# Designing a nanobody against Rpo6

The target is Rpo6, a small subunit of DNA-directed RNA polymerase, and the binder is a nanobody (VHH) of 121 residues. Every structure and every effect on binding described here is a computational prediction, not a measurement.

Target sequence: MWPTDRLTRFEVARIVGARALQIALGAPVLVKLKKGEKFNPIELAKREFMEGIVPITVKRPLPTGEKVVIDIKKAIKNWIKEYGSL

Starting nanobody: QVQLVESGGGLVQAGGSLRLSCTASGYSIEILGGAWYRQAPGKERELVAAIFDDGRTIYADSVKGRFTISRDNTKNTVSLQMDSLKPEDTAVYYCNAVVFYLRTGNLGLFWGQGTQVTVSS

Residues are numbered sequentially along each chain, not by an antibody scheme. The site is helical, comprising the target's stretch from Arg9 to Leu25 along with Pro41 and Ile42.

At the start, the binder's Glu30 and Asp53 form salt bridges with target Arg14. Its CDR2 and framework cover the region around target Leu25, while CDR3 reaches from target Arg9 across to Ile42. Changes are always made to the binder, and each design is compared with the template, the best design so far.

## 1. Phe52 to Trp, Ile58 to Arg

Changing Phe52 to Trp and Ile58 to Arg, both in CDR2, is predicted neither to help nor to hurt binding. Trp keeps Phe's contacts with target Leu21, Gln22 and Leu25, and also packs against target Ala18 and hydrogen-bonds to its backbone. Position 58 only grazes target Leu25 either way. The binder's Thr104 loses a backbone hydrogen bond to target Arg9, perhaps offsetting the gain. The template is unchanged.

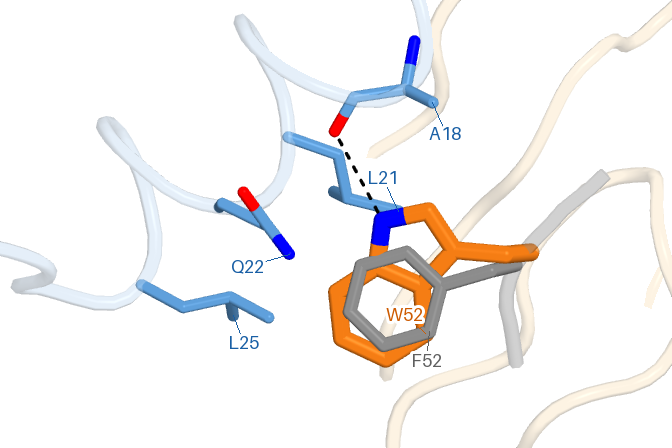
Phe52 to Trp, with the old side chain in gray, the new in orange, and target Ala18, Leu21, Gln22 and Leu25 in blue. Each close-up shows one of several predicted models, with close polar atoms joined by dashes; the text follows the consensus of the predictions, so the two can differ.

## 2. Asp53 to Phe, Leu102 to Arg

Our calculations indicate that Asp53 to Phe in CDR2, with Leu102 to Arg in CDR3, favors complex formation. Phe53 gives up the salt bridge but lies against target Arg14 and Ala18. Position 102 stays peripheral, brushing target Arg9 instead of Phe10.

The binder's Leu32 and Phe52 pick up target Ala13 and Ala18 respectively, while its Thr104 loses the hydrogen bond and its Leu107 leaves target Gly17. Broader nonpolar packing may explain the gain, though neither change is tested alone. This design becomes the template.

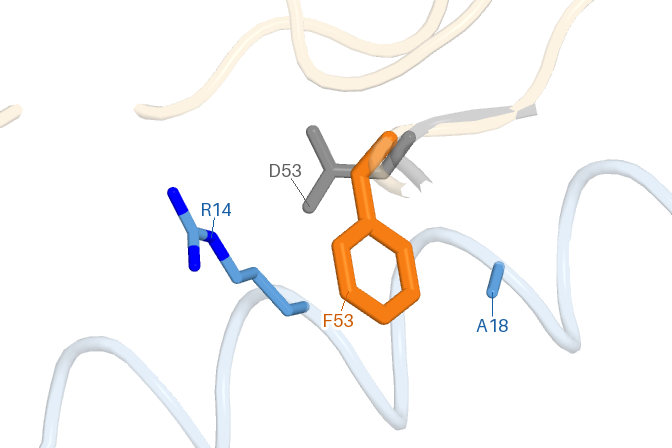
Asp53 to Phe beside target Arg14 and Ala18.

## 3. Leu32 to His

The Leu32 to His variant is predicted to bind far worse. In CDR1, Leu32 rests on target Ala13 and Arg14; with His, no reliable bound arrangement emerges. A flat, polar ring probably suits Ala's methyl group and Arg's hydrocarbon stem poorly. Leu32 stays.

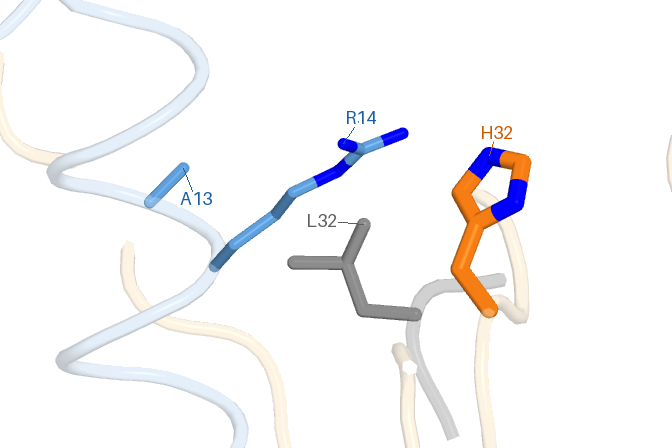
Leu32 to His, overlaid on the template's pose, with target Ala13 and Arg14.

## 4. Leu32 to Gln, Gly33 to His, Phe52 to Leu, Gly108 to Glu

If you change Leu32 to Gln, Gly33 to His, Phe52 to Leu and Gly108 to Glu, predicted binding drops sharply. The complex cannot be modelled with confidence. Position 32 again turns polar, and side chains appear where the two glycines skirt target Leu21 and Ile42. Any of the four could contribute, and none is kept.

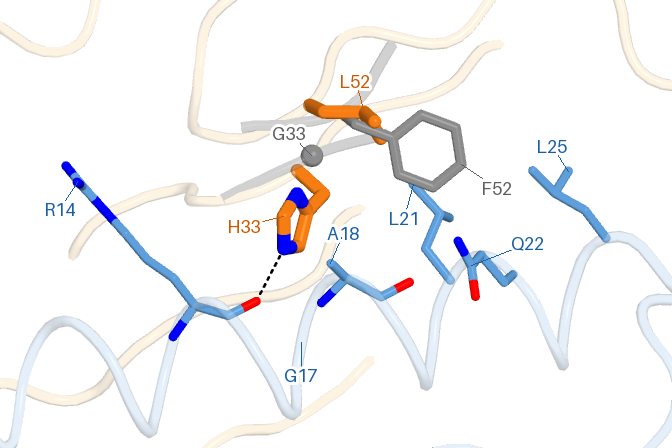
Phe52 to Leu and Gly33 to His, with target residues including Gly17, Ala18, Leu21 and Leu25.

## 5. Phe53 to Leu, Gly108 to Lys

Predicted affinity after Phe53 to Leu and Gly108 to Lys stands far below the template's. Leu53 still meets target Arg14 and Ala18, and position 108 still hardly reaches target Ile42. The binder's Leu32 and Phe52 lose target Ala13 and Ala18, while its Arg102 and Leu107 gain target Phe10 and Gly17. These modest shifts do not explain so large a drop. Both changes are discarded.

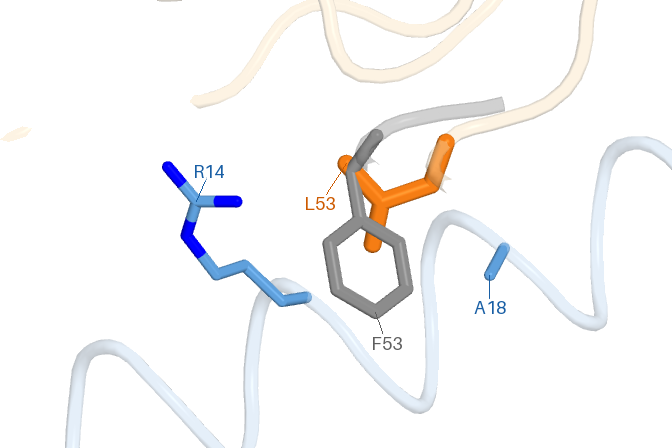
Phe53 to Leu beside target Arg14 and Ala18.

## 6. Leu32 to Tyr, Gly34 to Ser, Phe100 to Glu, Leu109 to Tyr

Carrying Leu32 to Tyr, Gly34 to Ser, Phe100 to Glu and Leu109 to Tyr, the binder is expected to underperform the template by a wide margin. Its placement becomes uncertain. Three nonpolar contacts change at once, including Phe100 on target Phe10 and Ala13, and Leu109 on target Pro41 and Ile42. Burying a charge at 100 would be costly, but that is only one candidate cause. The template stands.

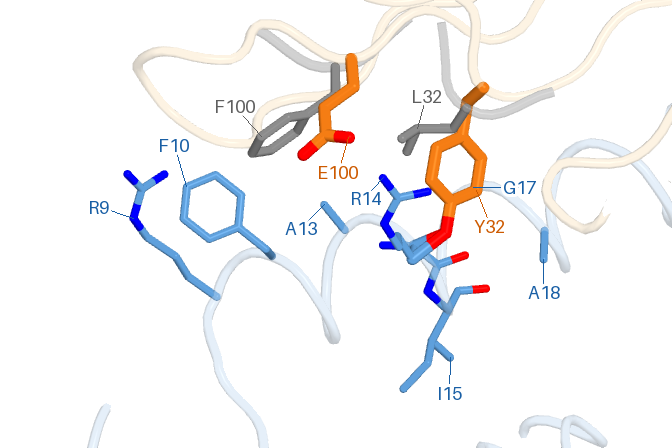
Leu32 to Tyr and Phe100 to Glu, with target residues including Phe10, Ala13 and Arg14.

## 7. Phe52 to Tyr

Changing Phe52 to Tyr is predicted to hurt binding greatly. The ring still packs against target Ala18, Leu21 and Gln22, but no longer Leu25. Size alone is an unlikely cause, since the larger Trp is tolerated in design 1. The added hydroxyl may instead sit badly in this largely nonpolar patch, with no hydrogen bond to the target to compensate. Phe52 remains.

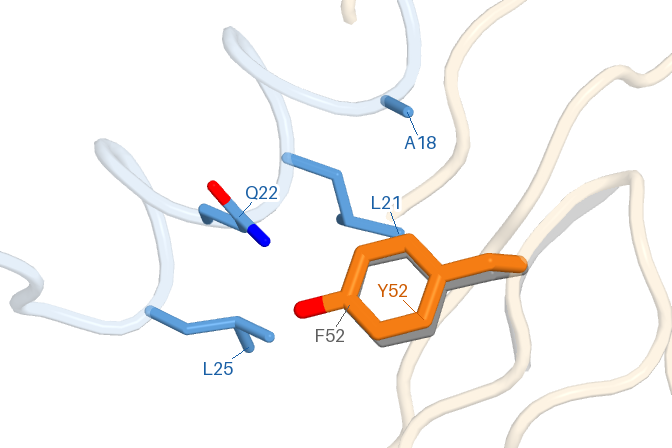
Phe52 to Tyr among target Ala18, Leu21, Gln22 and Leu25.

## 8. Phe52 to Gly, Asn96 to Asp

The calculations indicate that Phe52 to Gly with Asn96 to Asp strongly disfavors complex formation. No dependable pose is found. Gly removes the side chain covering target Leu21 and its neighbors, while Asp puts a charge where Asn lightly touches target Ala24. Lost packing is a plausible cause, though the two effects cannot be separated. Neither change is kept.

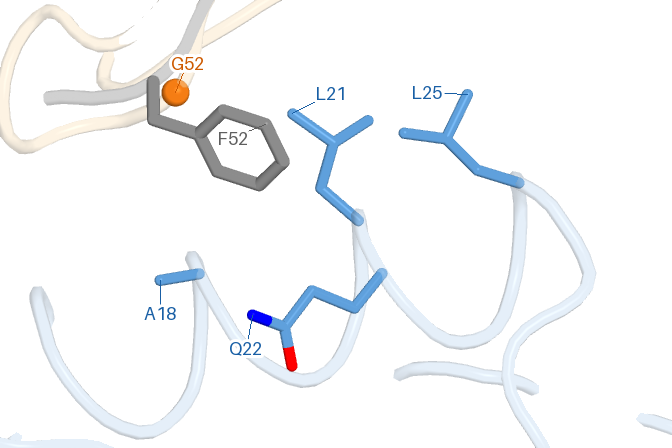
Phe52 to Gly, overlaid on the template's pose, with target Ala18, Leu21, Gln22 and Leu25.

## 9. Leu107 to Ser

The Leu107 to Ser variant is predicted to bind much worse. In CDR3, Leu107 nestles against target Val16 and Ile42, and with Ser the model finds no convincing complex. A short, polar side chain probably cannot cover these two hydrophobic residues. Leu107 stays.

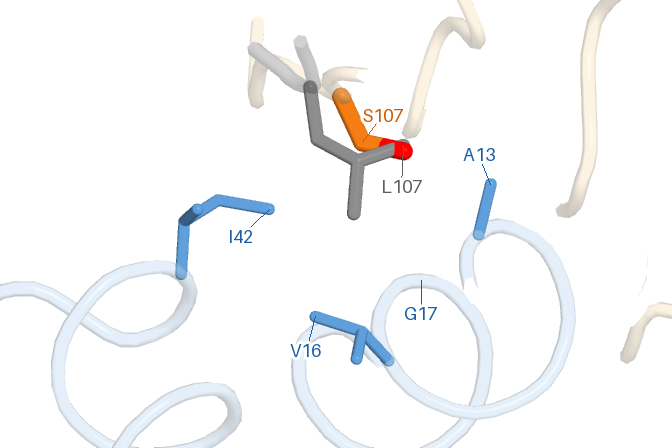
Leu107 to Ser near target Ala13, Val16, Gly17 and Ile42.

## 10. Gly33 to Ser, Gly34 to Arg, Phe100 to Tyr, Leu109 to Ile

If you change Gly33 to Ser, Gly34 to Arg, Phe100 to Tyr and Leu109 to Ile, expected binding falls steeply. No trustworthy pose remains. Both CDR1 glycines lie near target Leu21, where there may be little room for side chains. The CDR3 changes look conservative, but they alter residues resting on target Phe10 and Pro41 and cannot be cleared. The template is retained.

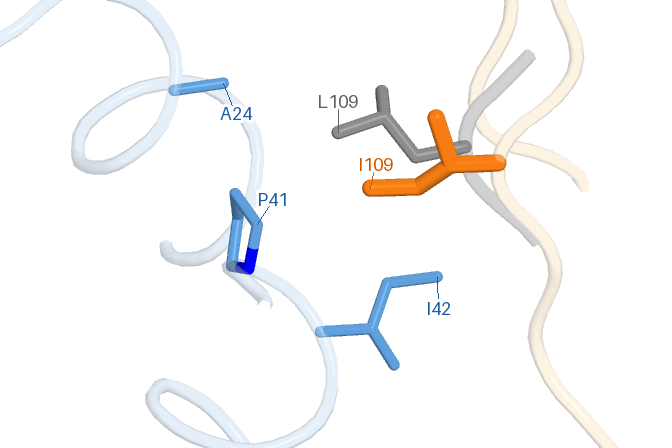
Leu109 to Ile near target Ala24, Pro41 and Ile42.

## 11. Ala35 to Gly, Asn96 to Asp, Phe100 to Tyr, Leu107 to Asp

After Ala35 to Gly, Asn96 to Asp, Phe100 to Tyr and Leu107 to Asp, computed affinity lies well below the template's. The bound arrangement is unresolved. Asp107 would bring a charge to target Val16 and Ile42, where Ser already fares poorly. That may be enough, although the other changes could add to the loss. All four are dropped.

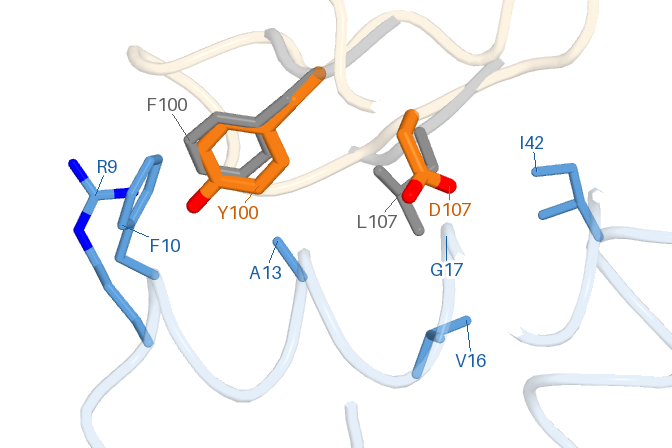
Leu107 to Asp and Phe100 to Tyr, overlaid on the template's pose, with target residues including Phe10, Val16 and Ile42.

## 12. Arg56 to Tyr

With Arg56 changed to Tyr, the binder roughly matches the template in predicted binding. Arg56 in CDR2 only skims target Gln22, and Tyr makes no consistent contact, so there seems little to gain or lose. The template keeps Arg56.

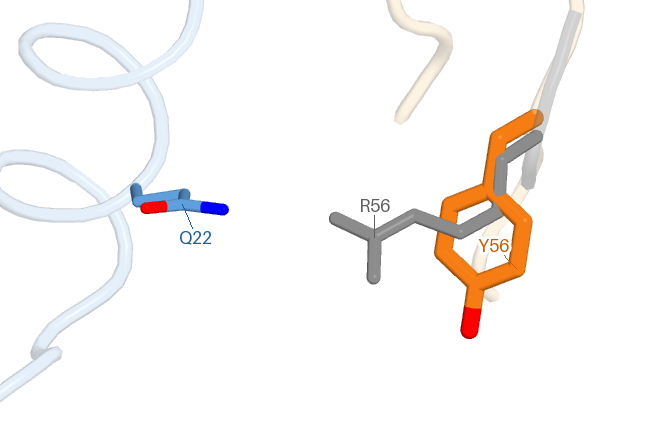
Arg56 to Tyr near target Gln22.

## 13. Phe52 to Leu, Phe53 to Asp, Phe100 to Val, Leu107 to Ile

Changing Phe52 to Leu, Phe53 to Asp, Phe100 to Val and Leu107 to Ile is predicted to help binding. Asp53 restores the salt bridge to target Arg14 while keeping contact with Ala18. Ile107 adds target Ala13 and Gly17 to Leu's contacts with Val16 and Ile42. Leu52 and Val100 touch less than the rings they replace, retaining target Leu21 and Phe10 respectively, and the binder's Leu32 shifts from target Ala13 to Gly17.

Smaller side chains may let the loops sit closer to the helix, but no single change can take the credit. Leu52 also gives up target Leu25, suggesting that this loss alone does not explain design 7. This design becomes the template.

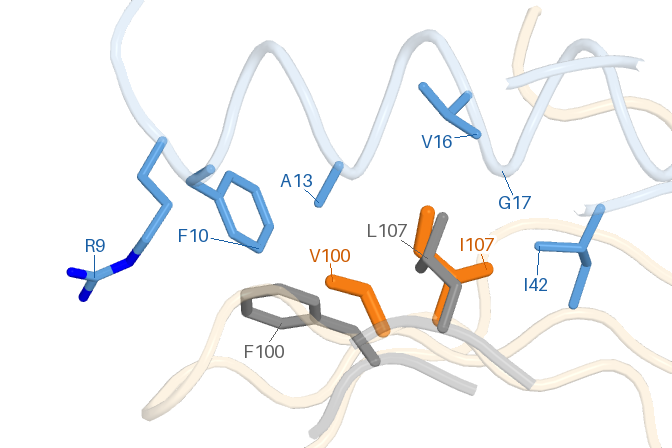
Leu107 to Ile and Phe100 to Val, with target residues including Phe10, Ala13, Val16, Gly17 and Ile42.

## 14. Ile51 to Val

Our calculations find Ile51 to Val about neutral toward complex formation. Either side chain makes only glancing contact with target Leu21, so removing one carbon from this CDR2 residue probably matters little. Ile51 stays.

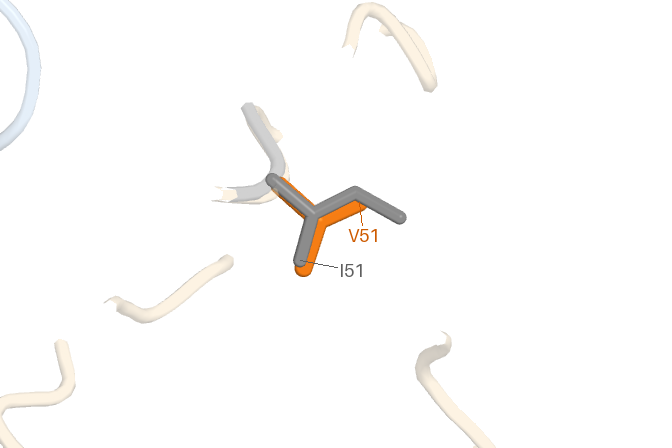
Ile51 to Val, with no target residue close enough to draw.

## 15. Ile58 to Leu, Gly105 to Glu

The variant with Ile58 to Leu and Gly105 to Glu is expected to bind about as well as the template. Position 58 remains on the fringe of target Leu25. Gly105 only brushes the target, whereas Glu packs against target Arg9 and Phe10, though without a salt bridge. The extra contact brings no evident benefit, and neither change is carried forward.

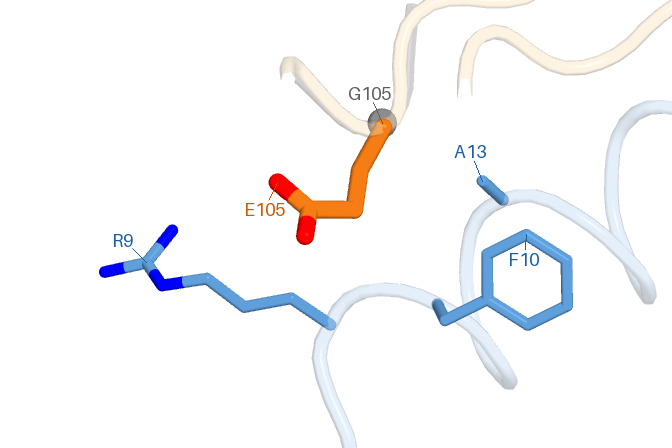
Gly105 to Glu beside target Arg9, Phe10 and Ala13.

## 16. Glu30 to Ile

If you change Glu30 to Ile, predicted binding goes up. This CDR1 position trades a salt bridge with target Arg14 for packing against target Phe10. Covering an aromatic ring may be worth more than a second ion pair to an arginine that the binder's Asp53 already engages. Ile30 enters the template.

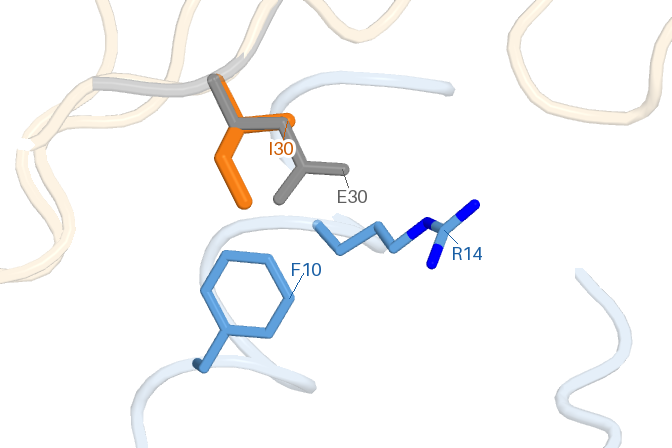
Glu30 to Ile with target Phe10 and Arg14.

## 17. Gly34 to Leu, Gly105 to Lys

Modelled affinity after Gly34 to Leu and Gly105 to Lys stands far below the template's. The binder has no well-defined placement. Leu34 may crowd target Leu21, and Lys105 may be repelled by target Arg9; the pair cannot be disentangled. Both glycines stay.

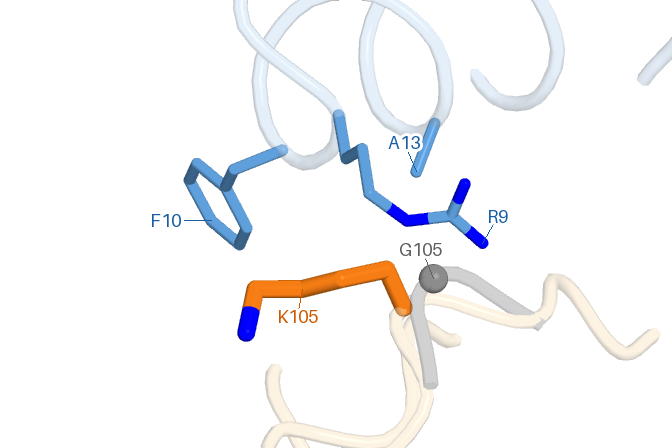
Gly105 to Lys near target Arg9, Phe10 and Ala13.

## 18. Ala35 to Asp, Ile107 to Tyr

The binder carrying Ala35 to Asp and Ile107 to Tyr is predicted to underperform the template severely. No credible complex results. Asp35 brings a charge near target Leu25, and Tyr107 may be too bulky for the space Ile fills among target Ala13, Val16, Gly17 and Ile42. Either could be responsible, and neither is kept.

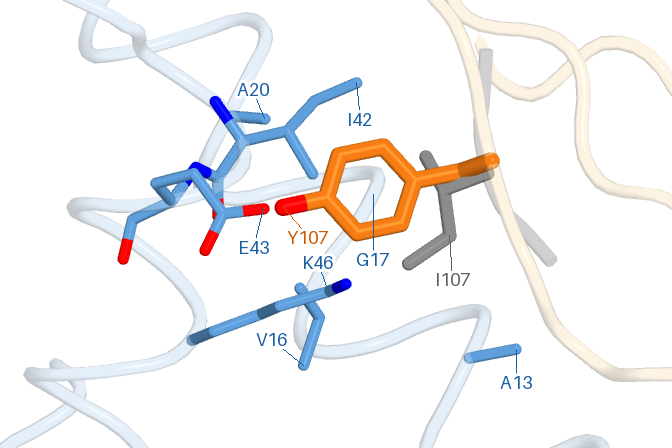
Ile107 to Tyr, overlaid on the template's pose, with target residues including Ala13, Val16, Gly17 and Ile42.

## What this target wants from a binder

The best overall is design 16, with a confidently modelled interface and predicted binding far better than at the start. It carries Glu30 to Ile, Phe52 to Leu, Phe100 to Val, Leu102 to Arg and Leu107 to Ile, with position 53 back at its original Asp.

Final nanobody: QVQLVESGGGLVQAGGSLRLSCTASGYSIIILGGAWYRQAPGKERELVAAILDDGRTIYADSVKGRFTISRDNTKNTVSLQMDSLKPEDTAVYYCNAVVVYRRTGNIGLFWGQGTQVTVSS

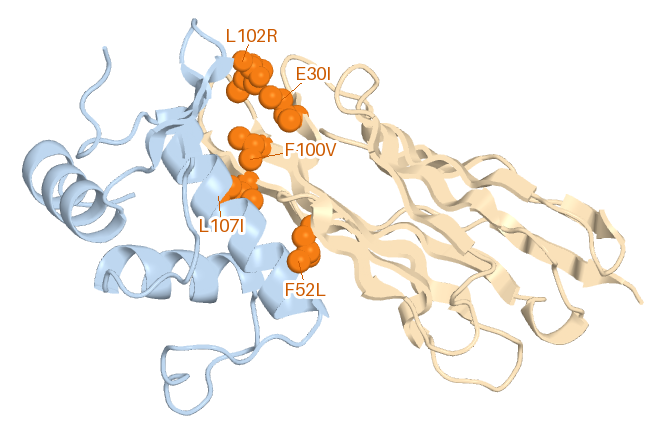
The final complex, with the target in pale blue, the binder in pale orange and side chains that differ from the start as orange spheres.

The predictions favor a largely aliphatic binding surface with one salt bridge, from the binder's Asp53 to target Arg14, although Phe also serves at 53. In the binder, Ile30 and Val100 cover target Phe10, Leu32 lies on target Arg14 and Gly17, and Leu52 and Val98 meet target Leu21. Ile107 spans target Ala13, Val16, Gly17 and Ile42, Leu109 rests on target Pro41, and Leu47 and Ala50 cover target Leu25.

Single changes give the clearest guidance: the predictions favor Ile over Glu at binder position 30, and argue against His at 32, Tyr at 52 and Ser at 107. They also suggest keeping the binder's Gly33, Gly34, Ala35, Asn96 and Gly108, though these are only ever changed alongside other residues. The substitutions tried at its peripheral positions 51, 56 and 58 offer no predicted gain.